User: How does an antibody grip a site that mixes greasy helical side chains with loops carrying charges, backbone groups and a phenylalanine? The target is a Vibrionaceae protein containing an antitoxin Xre/MbcA/ParS-like toxin-binding domain.

Target: MNEQLDAEIKSRLMAIFNDEALCDEWLSNSKKPLGGVSPLEALKRADGKAKVLEMIARIETGDFS

Starting Fv: VH: QVQLQQSGPRLVRPSQTLSLTCAISGDSVNIPMMAWSWIRQSPSRGLEWLGRTILAYGWINKYAVSVESRITVNPDTSRNQFTLQLNSVTPEDTALYYCARTDAFNRGPHGFDYWGQGTLVTVSS VL: QSALTQPASVSGSPGQSITISCTGTSSDDERYEMFHWYQQHPDKAPKVLLYENDERASGVSSRFSGSKSGNTASLTISGLQAEDQADYHCQSYASSGRAVFGGGTKLTVL

This is the structural model for those sequences.
């Protein structure tokens, strides 16, 4: 994982996937809820962390909406 | 090739518990962000999703409101399968039951990409 | 009643295009954003055609396409063929994360 990635995002993704390669794959793939950009790309935007954390929270609760 | 193979009884008496099993081959049930669902189909209600289990921050279950007081969906990692238990069945539970998988890992929740063969369950005296 | 409304039946002739609609009911707590489509031939399990409104599943002909406008998703089949005669189901997720299917549409190819 990128060492500059927010520690909260790293920790929560590792708790879900328990595999750094899966975390990296998830972070690199485009997401329609993010307008077709990857989480890594979204994190470059001012509101990107909040959007990525919302996606992670939905995963943690099994929220498919 | 992932395959979902269903088993379980085809006749169940009212008030009893309907139990079905979905065995998975070609992949593991214990994959993060794979969801394992039960869906049933009848002429009067069409396709009806009943519930799922998903491995995320531990195993998380979600059930349809119509059955949530009677249903349990469980993974069984030692046998590479997942199960449906539906308690206190009535003739209205007569339907063709399917198990199905969702890959929720990439691009958000997808639809149901693999389905079992279906099990017609009749609930009658 | 299903929260996703589909016409009960549609028909078309070989070579024509047809469109099947799927409209989500709107309420304070319910928005349906991503729709998936399934084809089901008699005595067979459903098979996914489209993910996420417009993304074709692997191996699905480009004759199948999808779109969404507001709370209505559409499946369009161009160049209708006899093997397209089947039931078609839309599906989405409620805000709770529960899966919801439409009532299904029977397509007849005349």
């Amino acid at each position: 994982m990128n060492e500059q990635l927010d520690a909260e995002i790293k920790s929560r993704l590792m708790a879900i996937f328990n595999d750094e390669a899966l975390c990296d794959e998830w972070l690199s793939n485009s997401k329609k809820p993010l307008g077709g950009v990857s989480p890594l790309e979204a994190l470059k935007r001012a509101d990107g962390k909040a959007k990525v954390l919302e996606m992670i929270a939905r995963i943690e609760t099994g929220d498919f909406s | 090739q992932v395959q979902l193979q269903q088993s379980g009884p085809r006749l169940v008496r009212p008030s009893q518990t309907l139990s079905l099993t979905c065995a998975i081959s070609g992949d593991s049930v214990n994959i993060p962000m794979m969801a394992w669902s039960w869906i049933r189909q009848s002429p009067s209600r069409g396709l009806e999703w009943l519930g799922r289990t998903i491995l995320a921050y531990g195993w998380i279950n979600k059930y349809a409101v119509s059955v949530e007081s009677r249903i349990t969906v469980n993974p069984d990692t030692s046998r590479n399968q997942f199960t449906l238990q539906l308690n206190s069945v009535t003739p209205e539970d007569t339907a063709l039951y399917y198990c199905a998988r969702t890959d929720a890992f990439n691009r958000g929740p997808h639809g149901f990409d693999y389905w079992g063969q279906g099990t017609l369950v009749t609930v009658s005296s | 009643q299903s929260a996703l409304t589909q016409p009960a039946s549609v028909s078309g002739s070989p070579g024509q295009s047809i469109t099947i609609s799927c409209t989500g009911t709107s309420s304070d707590d319910e928005r349906y954003e991503m729709f998936h489509w399934y084809q089901q031939h008699p005595d067979k399990a459903p098979k996914v055609l489209l993910y996420e409104n417009d993304e074709r599943a692997s191996g699905v002909s480009s004759r199948f396409s999808g779109s969404k406008s507001g709370n209505t998703a559409s499946l369009t089949i161009s160049g209708l063929q006899a093997e397209d005669q089947a039931d078609y189901h839309c599906q989405s997720y409620a805000s709770s994360g529960r899966a919801v299917f439409g009532g299904g549409t029977k397509l007849t190819v005349l």

Reply: It has to cover the nonpolar surface while finding partners for the polar groups it buries. All structures and binding effects here are computed, so they are plausible guesses rather than measurements. Numbering is sequential along each chain, with antibody residues marked VH or VL. Each mutant is built on and compared with the baseline, the best design so far.

User: VL Y93 rests against target F64, and VL S95 has a backbone hydrogen bond with target S65. Does VL Y93G with S95E favour binding or disfavour it?

Reply: Neither, the prediction suggests, so the baseline stays. The glycine grazes target S65, the glutamate finds no lasting partner, and target F64 loses some VH contacts. A new backbone hydrogen bond from VL G97 to target D63 may compensate.

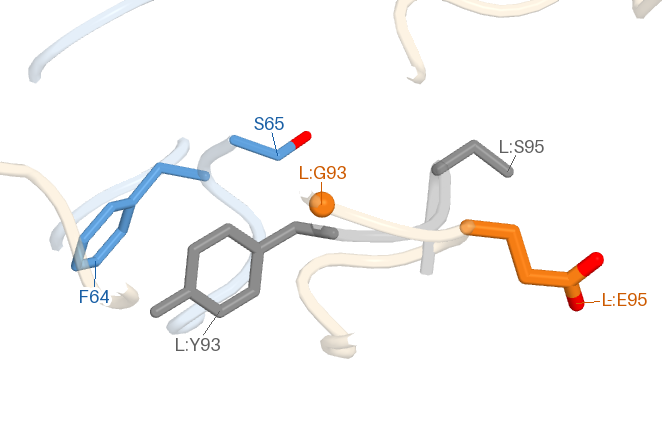
VL Y93G and S95E near target F64 and S65, with old side chains gray, new ones orange and target residues blue. These views use one predicted model apiece and draw its polar contacts as dashes; some don't hold up in repeat predictions, and the text doesn't count them.

User: VH I60 touches target T61. How would binding shift with VH I60L?

Reply: No shift is predicted. Leucine only skims target I59 through G62, but its similar size and greasiness may suffice.

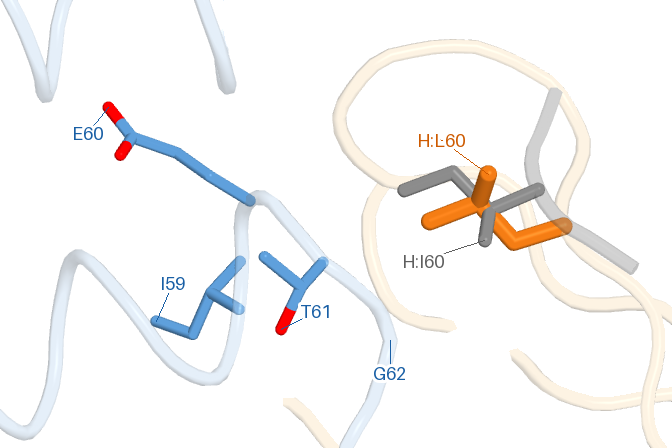
VH I60L beside target I59, E60, T61 and G62.

User: VH F105 nestles among target F17, L22, E25 and W26. Should I expect VH F105T, with VL Y93W beside target F64, to leave binding intact or change it?

Reply: Expect a change for the worse. The mutant cannot be placed reliably, so its contacts are unknown. Threonine may be too small for that helical patch, though the bulky tryptophan could also contribute.

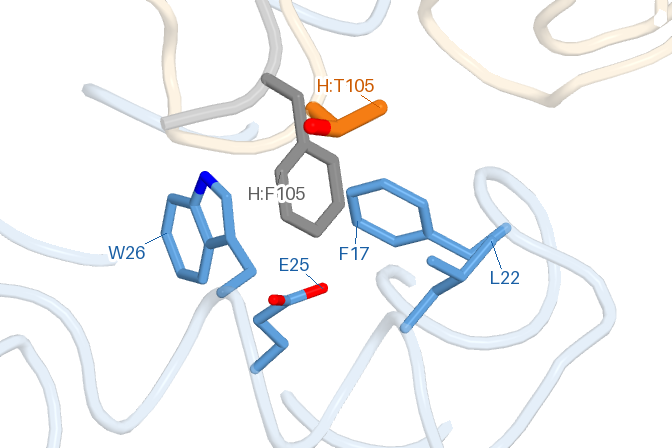
VH F105T with target F17, L22, E25 and W26.

User: VL E52 lies against target K32 and makes a backbone hydrogen bond with it. Does VL E52Y, plus VL Y93Q beside target F64, favour binding or disfavour it?

Reply: It is predicted to disfavour it, with no dependable binding geometry. Losing a negative charge near the lysine is one possible cause.

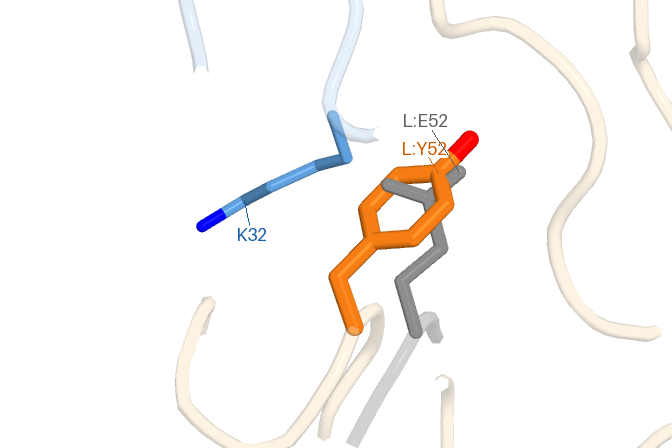
VL E52Y beside target K32.

User: How would binding shift with VL E52H and Y93V at those same contacts?

Reply: It is expected to weaken, and the arrangement is again uncertain. Both mutants remove the same acid and aromatic ring, so neither loss can be blamed alone.

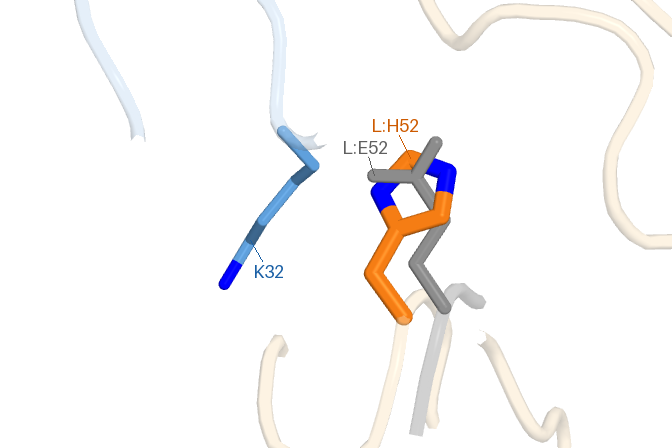
VL E52H beside target K32.

User: VH R52 hydrogen-bonds to the target G62 backbone and touches target F64, while VL D54 forms a salt bridge with target K32. Should VH R52K with VL D54Q leave binding intact or change it?

Reply: Change it for the worse, by prediction. No trustworthy complex emerges, but lysine lacks arginine's flat, branched tip and glutamine lacks aspartate's charge, so either interaction could suffer.

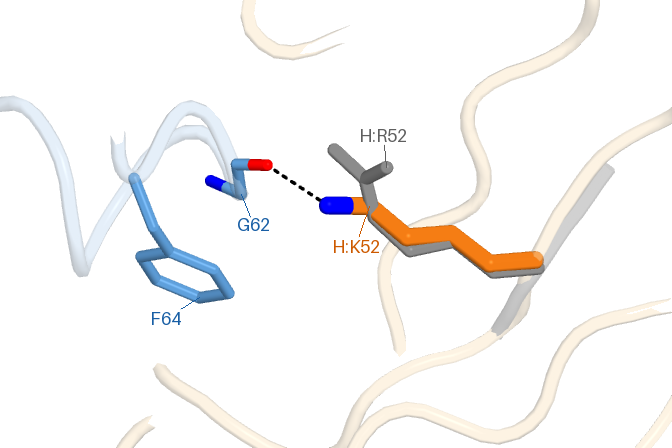
VH R52K with target G62 and F64.

User: VL M34 leans on target K32. Does VL M34Y favour binding or disfavour it?

Reply: It favours predicted binding, and this mutant becomes the baseline. Tyrosine meets the same lysine, and its ring probably offers a broader, firmer surface for the lysine's hydrocarbon stem.

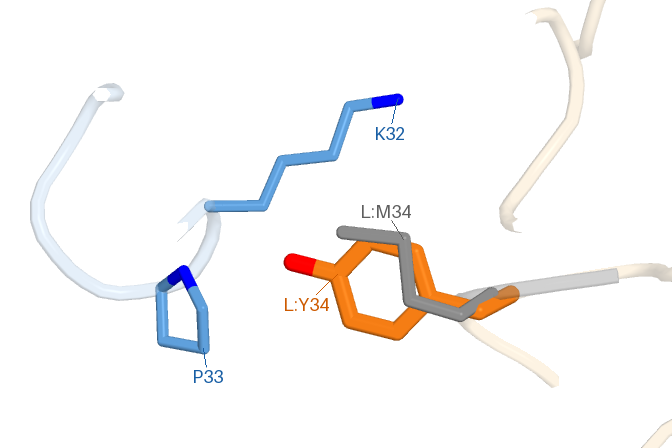
VL M34Y with target K32 and P33.

User: VH A104 lightly brushes target F64, as VH R107 does target S30. How would binding shift with VH A104I and R107A?

Reply: The modelled binding weakens. Isoleucine presses against target F64 and alanine grazes target K31, while VH A56 loses target I59. The added bulk may displace neighbours, or the arginine may matter in ways its contacts do not show.

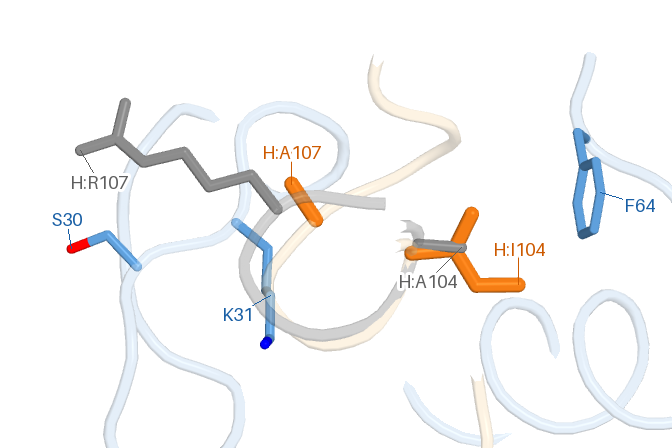
VH A104I and R107A with target S30, K31 and F64.

User: VH Y57 touches target A15, and VL S96 has no consistent partner. Should I expect VH Y57S with VL S96G to leave binding intact or change it?

Reply: Expect a change for the better, and both join the baseline. Serine only skims target A15 and I16, and glycine target G62, D63 and S65. Elsewhere, VH M33, K62 and A104 gain contact with target I16, G62 and F64 respectively, though VH A56 loses target I59. The smaller pair may let the loops settle closer.

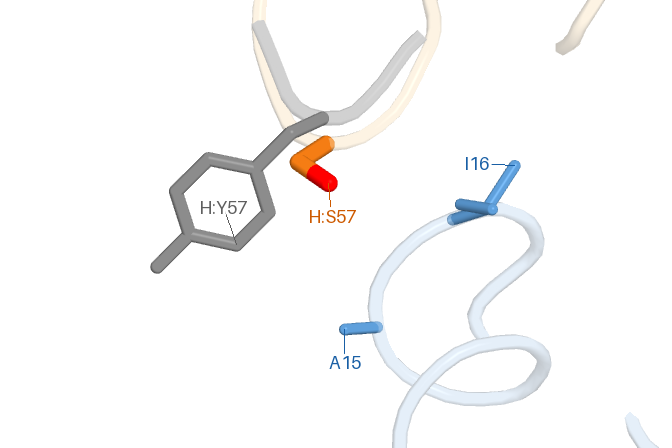
VH Y57S beside target A15 and I16.

User: VH I54 and P109 both contact target F64. Does VH I54Y with P109Q favour binding or disfavour it?

Reply: It favours it in the prediction, so both are carried forward. Tyrosine hydrogen-bonds to the target I59 backbone and covers target G62 and F64, while glutamine has no stable contact. VL Y93 gains target S65 as some VH contacts slip. The tyrosine looks the likelier contributor, but this pair cannot establish that.

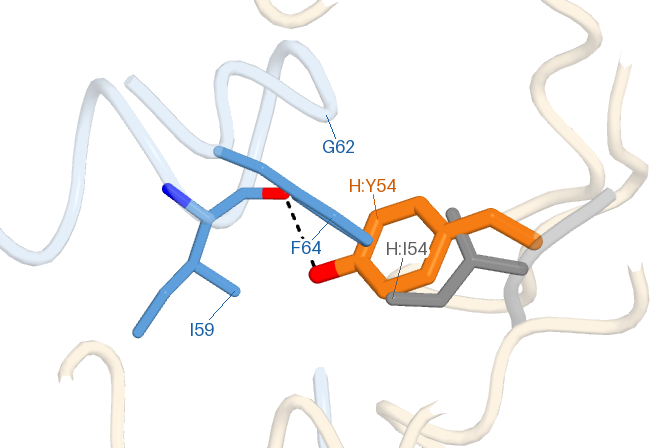
VH I54Y with target I59, G62 and F64.

User: VH I60 still sits against target T61. How would binding shift with VH I60H?

Reply: It is predicted to weaken. Histidine hydrogen-bonds to the target E60 backbone, but the packing against target T61 goes, as does that of VH K62 against target G62. The new bond apparently does not repay those losses.

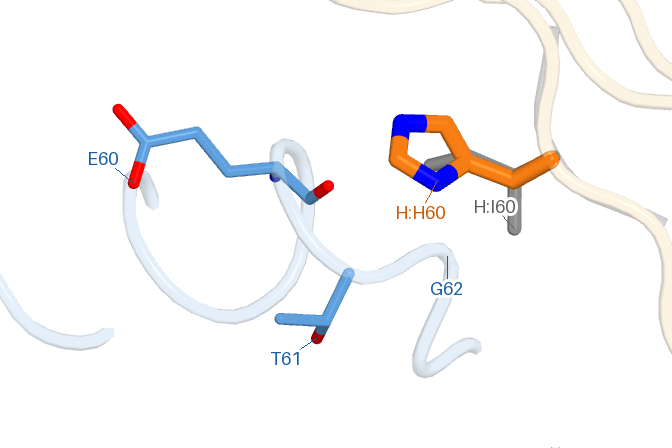
VH I60H with target E60, T61 and G62.

User: VH H110 touches target F64. Should VH H110V, with VH I60V beside target T61, leave binding intact or change it?

Reply: The computed change is for the worse. VH V110 keeps target F64, but VH V60 hardly reaches target E60 through G62. Valine may be too short at either position, and new hydrogen bonds from VH Y54 and S57 to the target backbone do not seem to compensate.

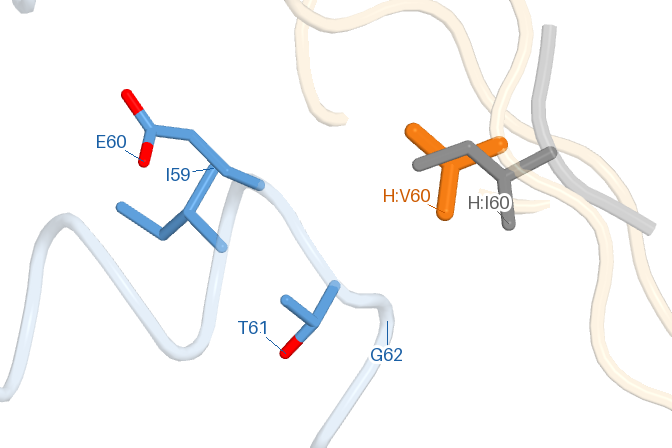
VH I60V beside target I59, E60, T61 and G62.

User: Does VH H110M alone, at that target F64 contact, favour binding or disfavour it?

Reply: Neither, as modelled, so histidine stays. Methionine keeps the contact, while VH R107 and VL G97 gain hydrogen bonds to target D63. Histidine's ring seems dispensable here.

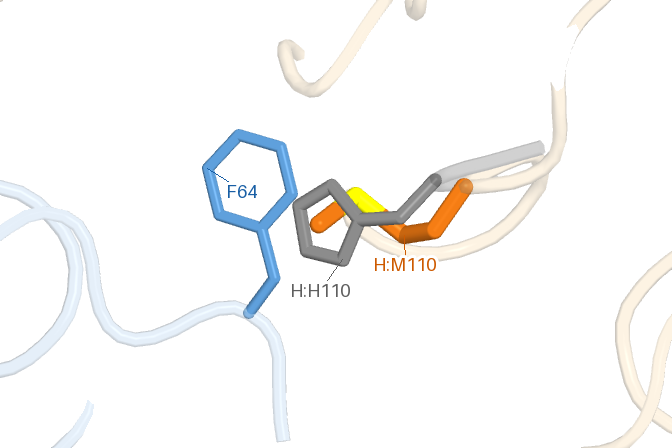
VH H110M beside target F64.

User: VH A56 meets target I59, and VL Y93 meets target F64 and S65. How would binding shift with VH A56G and VL Y93F?

Reply: It is expected to weaken. Glycine merely brushes target I16 and I59, and phenylalanine keeps target F64 but loses S65. VH Y54 gains packing against target I59, while VH K62 loses target G62. The missing methyl or hydroxyl may loosen the fit.

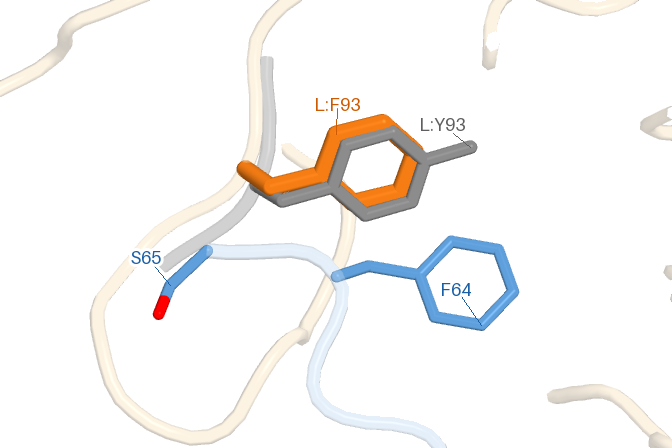
VL Y93F with target F64 and S65.

User: VH Y54 bonds to the target I59 backbone and covers target G62 and F64, and VH T102 also touches that phenylalanine. Should I expect VH Y54T with T102N to leave binding intact or change it?

Reply: Expect it to worsen. Both new residues touch target F64, but threonine lacks the tyrosine's hydrogen bond and its contact with target G62. Lost reach plausibly outweighs contacts gained elsewhere, although the asparagine may share the blame.

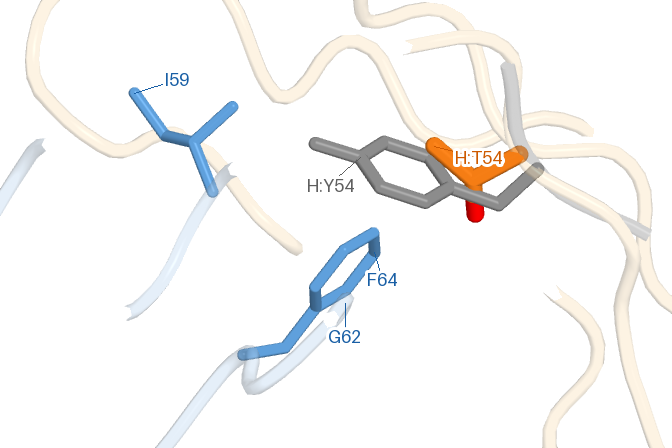
VH Y54T with target I59, G62 and F64.

User: VH M33 lies against target F17, W26 and I59, while VH S57 skims target A15 and I16. Does VH M33L with S57R favour binding or disfavour it?

Reply: Neither, by prediction. Arginine contacts target A15 and forms a salt bridge with target E60, but leucine gives up target W26. Gains and losses may cancel.

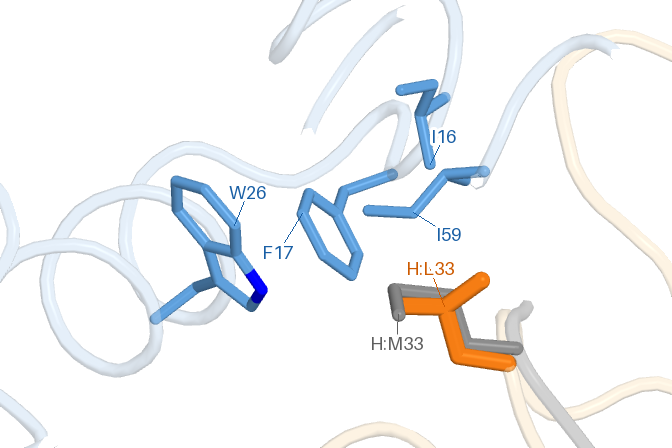
VH M33L with target I16, F17, W26 and I59.

User: VL G96 grazes target G62, D63 and S65. How would binding shift with VL G96H and the same VH M33L?

Reply: It is predicted to hold steady. Leucine again keeps target F17 and I59, and histidine only brushes target G62 and D63. This suggests that VH position 33 can do without reaching target W26.

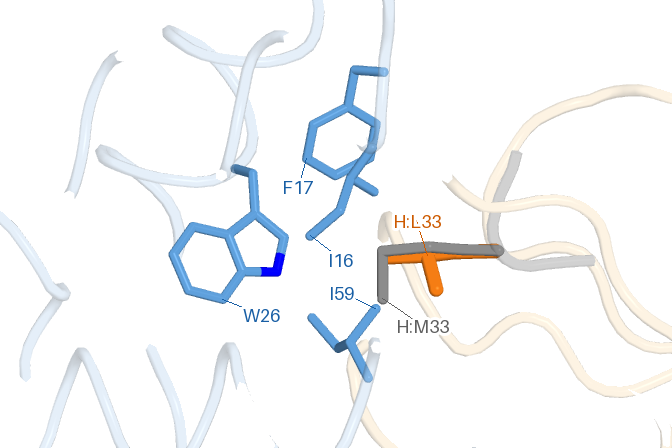
VH M33L among target I16, F17, W26 and I59.

User: Which design ranks highest overall?

Reply: The one carrying VH I54Y, Y57S and P109Q with VL M34Y and S96G. Its predicted binding is far better than the starting design's, and its interface is modelled with confidence.

Its sequence: VH: QVQLQQSGPRLVRPSQTLSLTCAISGDSVNIPMMAWSWIRQSPSRGLEWLGRTYLASGWINKYAVSVESRITVNPDTSRNQFTLQLNSVTPEDTALYYCARTDAFNRGQHGFDYWGQGTLVTVSS VL: QSALTQPASVSGSPGQSITISCTGTSSDDERYEYFHWYQQHPDKAPKVLLYENDERASGVSSRFSGSKSGNTASLTISGLQAEDQADYHCQSYASGGRAVFGGGTKLTVL

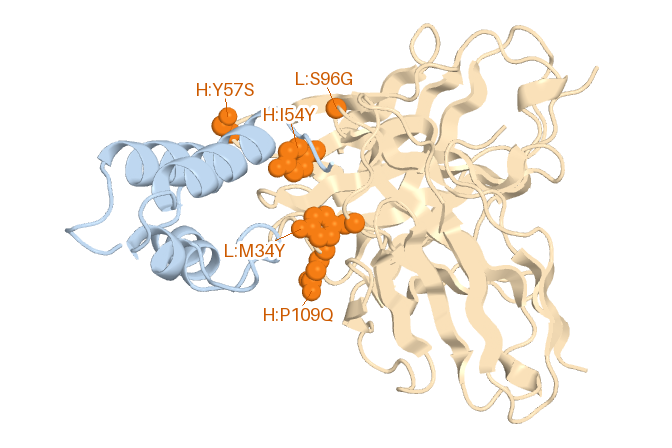
The whole final complex, with the target pale blue, the binder pale orange and side chains that differ from the start as orange spheres.

User: What does this target want from a binder?

Reply: The predictions favour enclosing target F64, here with VH A35, R52, Y54, T102 and H110 and VL Y93. Long side chains that also hydrogen-bond to the nearby target backbone, like VH R52 and Y54, appear well suited. The helical patch around target F17 seems to want nonpolar cover, from VH F105 and methionine or leucine at VH 33. Near target T61, isoleucine or leucine suits VH 60. Target K32 is best served by an aromatic face, VL Y34, alongside the acids VL E52, D54 and E55. Small residues at VH 57 and VL 96 are favoured together, though larger ones can be tolerated.

The predictions argue against histidine at VH 60. Less certainly, because those changes come in pairs, they also argue against shrinking VH F105 or Y54, adding bulk at VH 104, and removing the acids around target K32.